# Review of a nanobody interface with an Asteraceae X8 domain

The target is an X8 domain-containing protein from the Asteraceae, and the sequence used here may be one domain of a larger protein. The site combines helical residues with neighboring loops, presenting a mixture of nonpolar, polar and charged side chains.

Target sequence: MESRSLSLCFFSFLIVCSIYVEGKEWCVAQTHVSEERLIQFMNDKCLYIDCRPITWGGSCYEPNTVQNHASYAIDLNFRVNGECDPSFATIAVTDPSFRSCVYP

Starting nanobody, 118 residues: QWQLVESGGGLVQAGGSLRLSCTASGFTFSKYGMGWYRQTAGNEREWVAFILYELITNYADSVKGRFTISRDNAKNTVYLQMNSLKPEDTAVYYCAATEYGEDGPEHWGQGTPVTVSS

Backbone model:
């Protein structure tokens, strides 16, 4: 079930019906969060979500940085569990995917 | 200077087990992915297992379910627990660390030989 736009069309004639389409959102790592915090997140969550794409040879391994790996894992956790913790992550409205690395 | 020293290899009967160790120095161990590779004579090194940070692992299909990679960041050591060994696992085993960039591992140990007799 994808997000449904236009839910407000049914409650008020002041709302322009049919032009609101909620875009897909992603959750990505903030800049300037400590690597220790991001590693801690991945060690905890990757026990329960499939982080193989950020391992060697995976589609999201490169660039080989803590920031890149954590940002992917954060989005995967967001997709699986609905969590986007503002203390180290933020909502993105533009697809953050790049090259072979597809953010779910 | 990055140094990697493998140990724990030897001769073992098929179906047996070995535990390899690799001690690292010269870099911030916990930030790098660590891997095990193996090589038979006349062939290129073959990836076996990989661990990122502490708990994020991946394995070659030929060893999945039989081998377990782990690491102890406090001891700068990565391990390979090899169970249910087969003659096909006979090789020199190398540990490696990855650096930043797109290339494969740039720092290798000297290797530890493993022989699995039938």
């Amino acid at each position: 079930m994808e997000s449904r736009s236009l839910s407000l069309c049914f409650f008020s004639f002041l709302i322009v019906c049919s032009i609101y389409v909620e875009g897909k959102e992603w959750c990505v790592a903030q800049t300037h969060v400590s690597e220790e915090r991001l590693i801690q997140f991945m060690n905890d969550k990757c026990l329960y979500i499939d982080c193989r794409p950020i391992t060697w040879g995976g589609s999201c391994y490169e660039p080989n940085t803590v920031q890149n790996h954590a940002s992917y894992a954060i989005d995967l956790n967001f997709r699986v569990n609905g969590e986007c913790d503002p203390s180290f992550a933020t909502i993105a409205v533009t697809d953050p995917s790049f090259r072979s690395c597809v953010y779910p | 200077q990055w140094q990697l020293v493998e140990s724990g290899g030897g001769l073992v009967q098929a179906g047996g087990s070995l535990r390899l160790s690799c001690t690292a120095s010269g870099f911030t161990f916990s930030k790098y992915g660590m891997g095990w590779y193996r090589q038979t004579a006349g062939n290129e090194r073959e990836w076996v297992a990989f661990i990122l940070y502490e708990l994020i692992t991946n394995y070659a299909d030929s060893v999945k379910g039989r081998f377990t990679i782990s690491r102890d960041n406090a001891k700068n050591t990565v391990y390979l627990q090899m169970n249910s060994l087969k003659p096909e696992d006979t090789a020199v085993y190398y540990c490696a660390a990855t650096e930043y960039g797109e290339d494969g591992p740039e720092h290798w140990g000297q290797g530890t030989p493993v022989t699995v007799s039938s």

All structures and binding outcomes here are computed predictions, and none comes from an assay. Numbering is sequential along each chain and follows no antibody scheme. Each variant is made from, and compared with, the parent sequence, meaning the best design up to that point.

## CDR2 against the target's helices and loops

L52S shortens the binder's Leu52, which rests against target Ile54 and His69. Predicted engagement of the target wanes sharply. The model cannot place this variant with confidence, so there are no new contacts to read. A small polar serine probably leaves uncovered a surface that suits an aliphatic side chain.

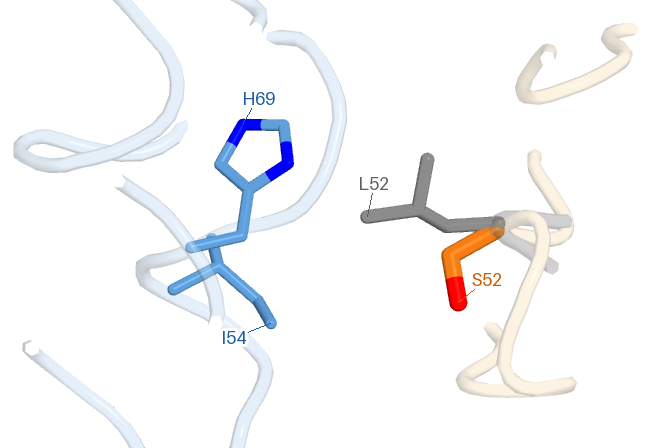
L52S is laid onto the parent's pose near target Ile54 and His69, with the old side chain gray, the new one orange and target residues blue. Only one of the repeated predictions is pictured each time, with dashes for its possible hydrogen bonds; only those that persist from model to model count as bonds in the text.

L55R replaces a binder leucine that lies against target Asn43 and Leu47 and hydrogen-bonds to Asn43 through its backbone. Set against the parent sequence, the variant is superior in predicted binding, and L55R is carried forward. Arg55 stays against Asn43, hydrogen-bonds to that residue's backbone and forms a salt bridge with target Asp44. Pairing with this acidic residue is the likely benefit.

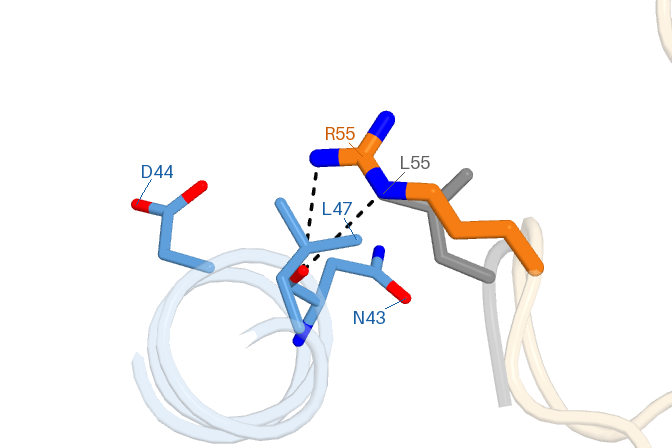
L55R is shown with target Asn43, Asp44 and Leu47.

F50L changes the binder's Phe50, whose ring contacts target Thr55, Trp56 and Tyr61. This variant is one to drop, as it is predicted to bind worse. Leu50 keeps Thr55 and Trp56 but loses Tyr61. Nearby, binder Leu52 leaves target His69, and binder Asn58 trades its contact with target Arg52 for a hydrogen bond to the Trp56 backbone. The cost may lie in this wider rearrangement of CDR2.

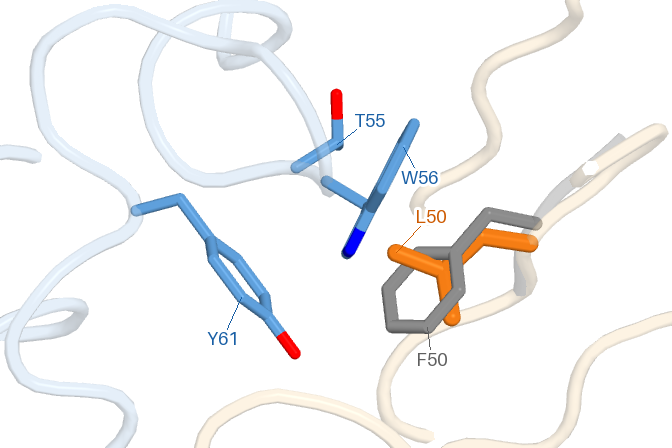
F50L is shown with target Thr55, Trp56 and Tyr61.

L52I moves the branch point of binder Leu52, the residue lying against target Ile54 and His69. It seems from the prediction that this variant binds more strongly than the parent sequence, and L52I joins L55R. Ile52 only grazes target Tyr61, Asn64 and His69, so the contacts do not explain the gain. One possibility is that branching closer to the backbone steadies CDR2.

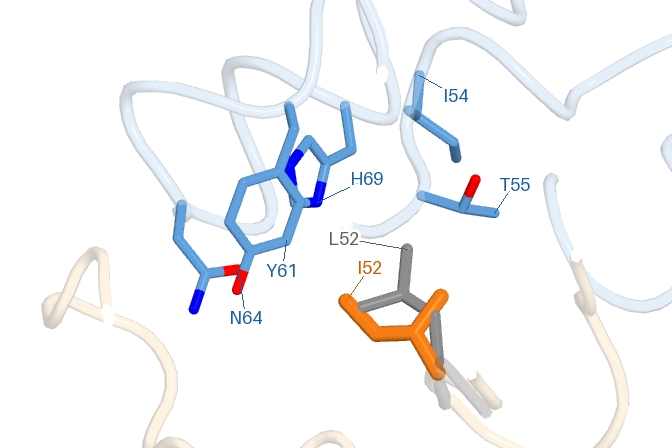
L52I is shown with target Ile54, Thr55, Tyr61, Asn64 and His69.

## CDR2 and the acidic stretch of CDR3

I52H and E99Y come together, replacing the binder's lightly contacting Ile52 and its Glu99, whose backbone hydrogen-bonds to target Asn64. The variant loses a great deal of predicted affinity, and no reliable pose emerges. Trouble with a polar residue at position 52 would agree with the serine result, but the two substitutions cannot be separated.

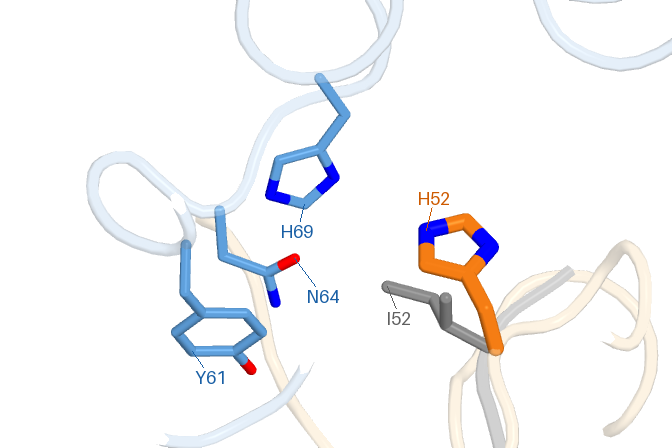
I52H is laid onto the parent's pose near target Tyr61, Asn64 and His69.

R55S and N58D alter two CDR2 residues. In the parent sequence, Arg55 meets target Asn43, Asp44 and Leu47, while Asn58 contacts target Arg52 and hydrogen-bonds to Thr55. Introduce the pair and the result is a decline in predicted binding. Ser55 only brushes Asn43 and Leu47, and Asp58 keeps Arg52 alone. Elsewhere, binder Trp47 leaves target Trp56 and two CDR3 bonds to target Asn64 disappear, although binder Lys31 and Glu54 gain polar contacts. The missing Asp44 salt bridge and Thr55 hydrogen bond may both contribute.

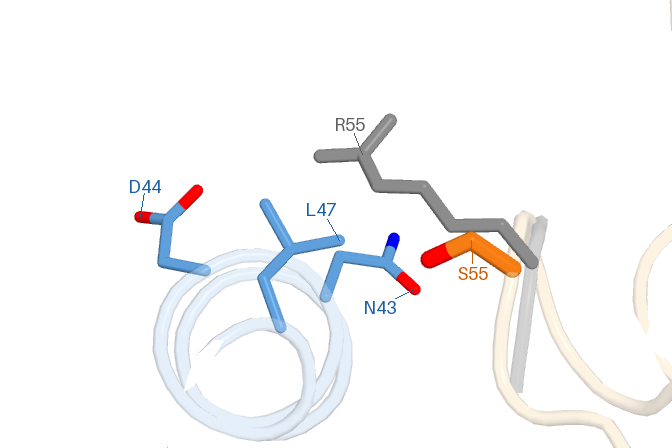
R55S is shown with target Asn43, Asp44 and Leu47.

E99D and D103Y both fall in CDR3. Binder Glu99 bonds to target Asn64 through its backbone, while binder Asp103 bonds to the Asn64 backbone and sits against the like-charged target Glu62. Modelled engagement wanes. Neither new residue holds a steady contact, and binder Gly101 and Glu102 also lose their backbone bonds to Asn64. Any relief of charge repulsion appears to be outweighed by the loosened loop, for which either substitution could be responsible.

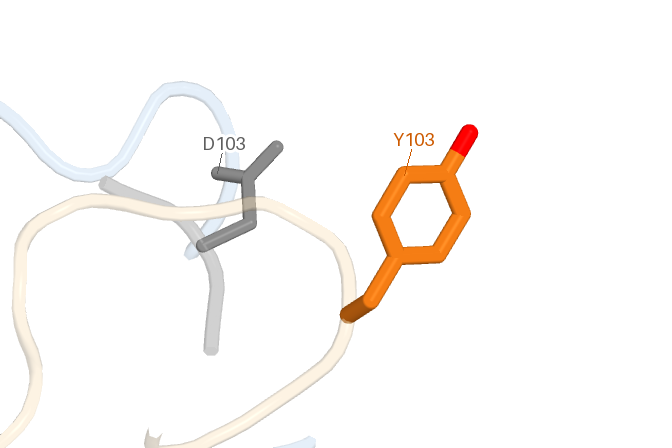
D103Y is shown with the parent laid onto the new pose and no target residue close enough to draw.

## Side-chain size at the helical patch and adjoining loops

Y53W enlarges the binder's Tyr53, which sits among target Ile39, Met42, Val66 and His69 and hydrogen-bonds to His69. Compared with the parent sequence, its predicted binding is far inferior. Trp53 keeps all those contacts, adds target Thr65 and makes a backbone hydrogen bond to target Asn43, while binder Glu54 loses its own backbone bond to Asn43. The contacts hardly account for so large a loss, though the bigger ring may displace the loop.

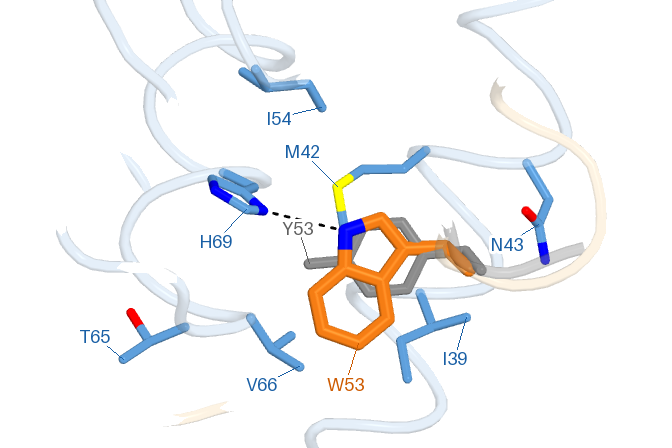
Y53W is shown with target Ile39, Met42, Asn43, Thr65, Val66 and His69.

F50S and E99Q replace the binder's Phe50, which contacts target Thr55, Trp56 and Tyr61, and its Glu99, backbone-bonded to target Asn64. This variant is a keeper, predicted to bind better, and both substitutions enter the parent sequence. Ser50 makes only glancing contact with Thr55 and Trp56, Gln99 keeps the backbone bond, and binder Pro105 leaves Trp56. These sparser contacts do not explain the gain. Removing a negative charge from CDR3 or freeing room near Trp56 might help, but neither substitution can be credited alone.

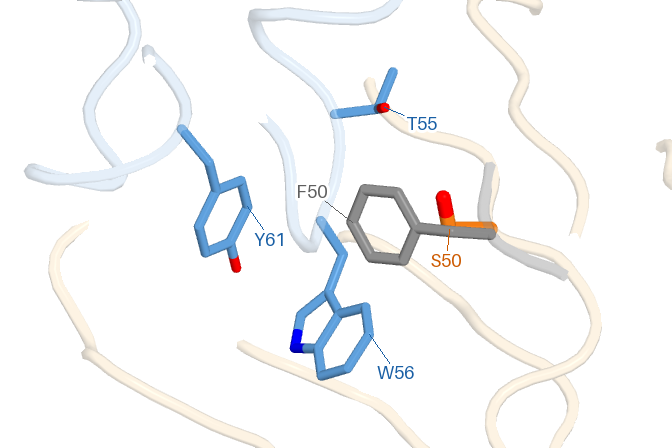
F50S is shown with target Thr55, Trp56 and Tyr61.

G101Y puts a ring on the binder's Gly101, which shares a backbone-to-backbone hydrogen bond with target Asn64. In the model, the variant seems to bind far less strongly than the parent sequence. Tyr101 retains that bond, contacts target Glu35 and Thr65, and hydrogen-bonds to Glu35. Packing around target Trp56 also increases, while binder Glu54 stops resting on target Asn43. The added contacts give no clear reason for the loss, but glycine may permit a loop shape that tyrosine strains.

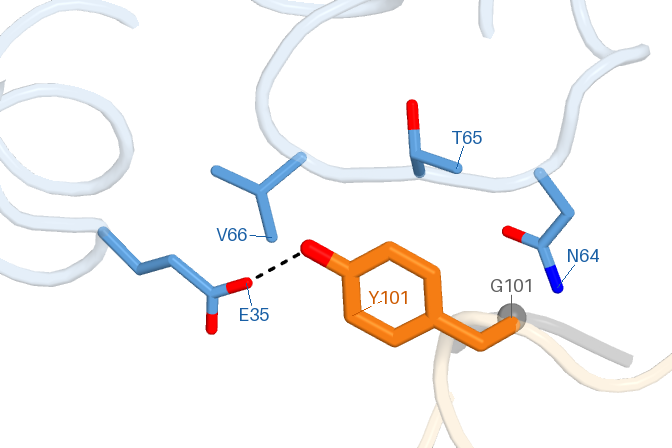
G101Y is shown with target Glu35, Asn64, Thr65 and Val66.

I56Y replaces the binder's Ile56, which nestles against target Met42, Cys46 and Ile54. The variant loses much of its predicted affinity. Tyr56 keeps these partners, reaches target Cys51 and Thr55, and hydrogen-bonds to the Met42 backbone. Its binder neighbors give up contacts, however: Ile52 loses its packing against target Ile54, Glu54 its backbone bond to Asn43, and Arg55 its salt bridge to Asp44. The ring is probably too large to let the rest of CDR2 settle.

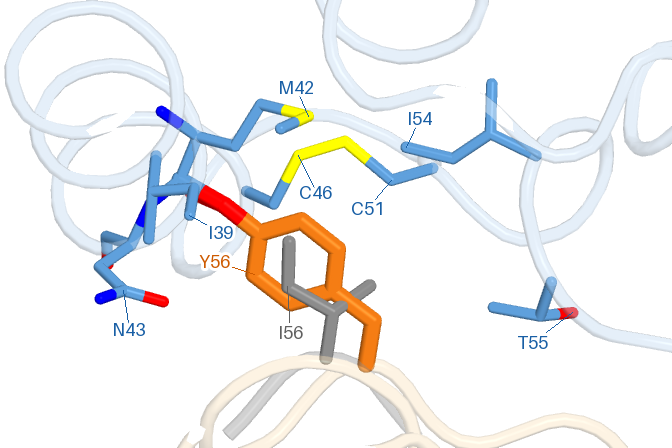
I56Y is shown with target Met42, Cys46, Cys51, Ile54 and Thr55.

## Hydroxyls and charges around target His69, Asn43 and Asn64

Y53F and Y100F remove two binder hydroxyls. Tyr53 hydrogen-bonds to target His69 from its largely nonpolar patch, while Tyr100 only skims target Asn64. Introduce both and predicted binding declines steeply, with no dependable pose. Loss of the His69 bond is a plausible cause, although this pair alone cannot assign the effect.

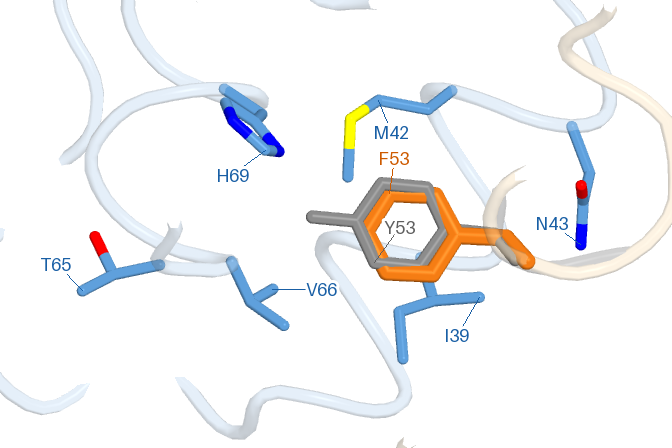
Y53F is shown with target Ile39, Met42, Val66 and His69.

R55S, now on its own, removes the binder arginine that contacts target Asn43 and Leu47 and pairs with Asp44. Computed engagement weakens. Ser55 keeps only a faint contact with Leu47, while binder Ile56 picks up target Cys51 and Thr55. Serine has neither the reach nor the charge to pair with Asp44, which probably explains the loss.

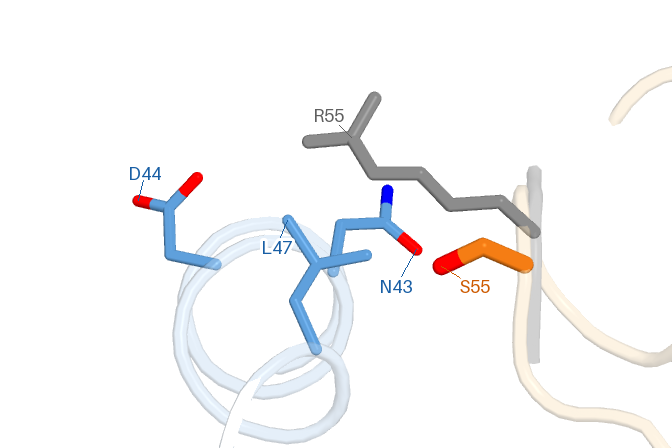
R55S is shown beside target Asn43, Asp44 and Leu47.

R55Y exchanges the same arginine, with the same three partners, for a large neutral ring. Set against the parent sequence, the variant is inferior in predicted binding. Tyr55 lies against target Leu47 but loses Asn43 and Asp44, and binder Ile56 gains target Cys51. Leucine, serine and tyrosine all rank below arginine here, which suggests that positive charge matters more than bulk.

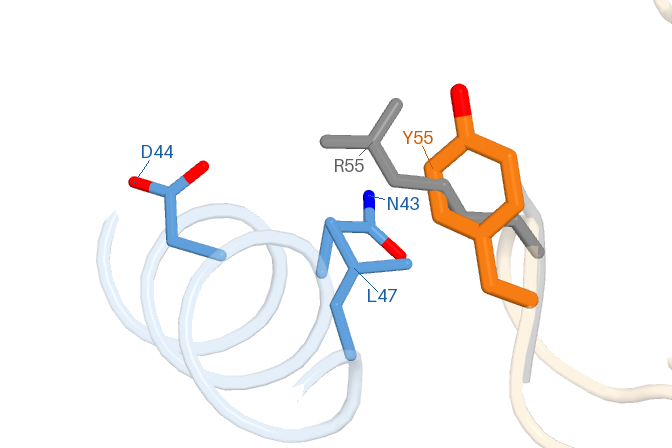
R55Y is shown with target Asn43, Asp44 and Leu47.

E54Y changes the binder's Glu54, which rests on target Asn43 and hydrogen-bonds to it through the backbone. This one is a drop, predicted to bind far worse. Tyr54 still touches Asn43, but the hydrogen bond is gone and binder Ile56 loses target Ile54. The ring may shift the CDR2 main chain, which is how a side-chain substitution can break a backbone bond.

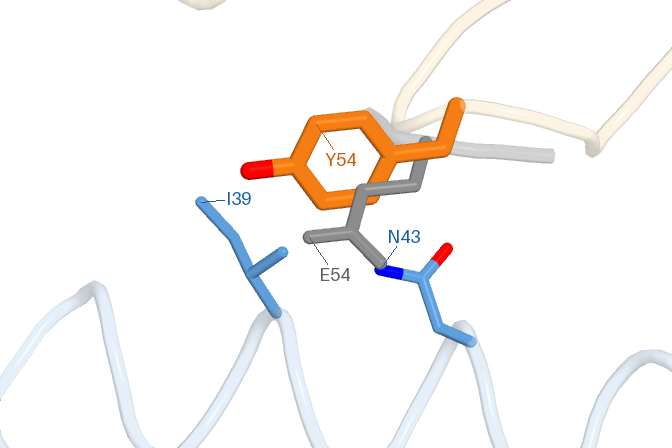
E54Y is shown with target Ile39 and Asn43.

Y100F alone removes the hydroxyl from binder Tyr100, which has only a marginal contact with target Asn64. The prediction suggests that it binds less strongly than the parent sequence. Phe100 settles against target Val66, and binder Ile56 loses target Ile54, perhaps through a small shift in pose. The loss is milder than that of the Y53F and Y100F pair from the same parent, implying that the Tyr53 hydroxyl makes its own contribution.

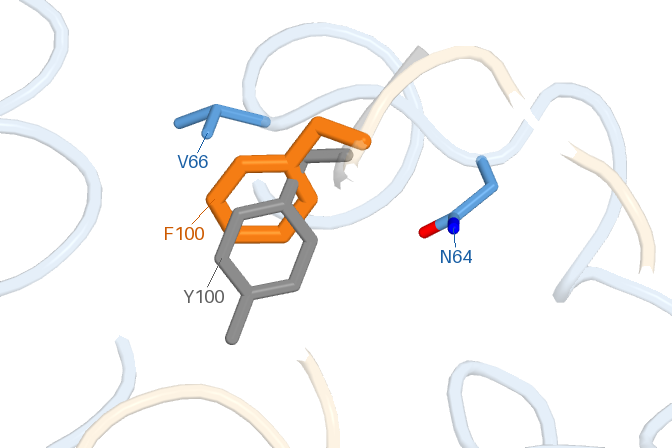
Y100F is shown with target Asn64 and Val66.

Y53R puts a flexible, charged side chain in place of the binder ring that contacts target Ile39, Met42, Val66 and His69. The variant suffers a large loss of predicted affinity and cannot be confidently placed on the target. Arginine is probably a poor match for this mostly nonpolar patch, where tyrosine outranks every replacement tried.

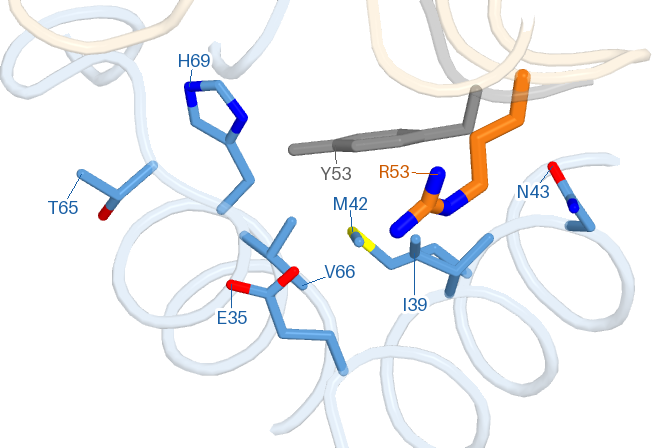
Y53R is laid onto the parent's pose near target Ile39, Met42, Val66 and His69.

## The whole interface

The best design overall carries F50S, L52I, L55R and E99Q. Its predicted binding is far better than that of the starting nanobody, and its interface is modelled with moderate confidence.

Final sequence: QWQLVESGGGLVQAGGSLRLSCTASGFTFSKYGMGWYRQTAGNEREWVASIIYERITNYADSVKGRFTISRDNAKNTVYLQMNSLKPEDTAVYYCAATQYGEDGPEHWGQGTPVTVSS

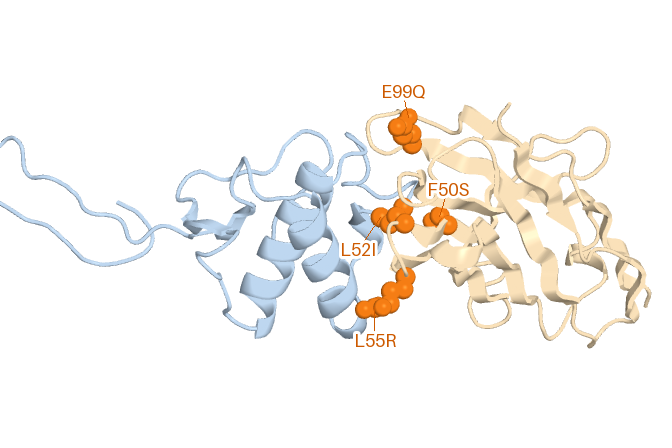
The final complex is shown with the target pale blue, the binder pale orange and the side chains that differ from the start as orange spheres.

The predictions favor an interface carried mainly by the binder's CDR2. Tyr53 supplies a ring for target Ile39, Met42 and Val66 and a hydrogen bond to His69. Compact aliphatic side chains suit binder positions 52 and 56, with isoleucines covering target Met42, Cys46, Ile54 and Thr55 between them. Position 55 favors a long, positive side chain that reaches target Asp44, and binder Glu54 maintains a backbone bond to target Asn43.

Around this core, binder Trp47 lies against target Trp56 and binder Asn58 hydrogen-bonds to target Thr55, though neither is tested alone. CDR3 holds target Asn64 through the backbones of Gln99, Gly101 and Glu102, and the predictions favor keeping Tyr100 and Gly101. Binder Ser50 and Gln99 are supported only as a pair.

On the binder, the predictions argue against polar residues at 52, leucine at 50, replacing the tyrosine at 53, removing the charge at 55, and adding aromatic bulk at 54, 56 or 101. Larger rings can add contacts and still rank far lower, so the favored side chains are those that fit while leaving their neighbors' bonds to target Asn43, Asp44 and Asn64 intact.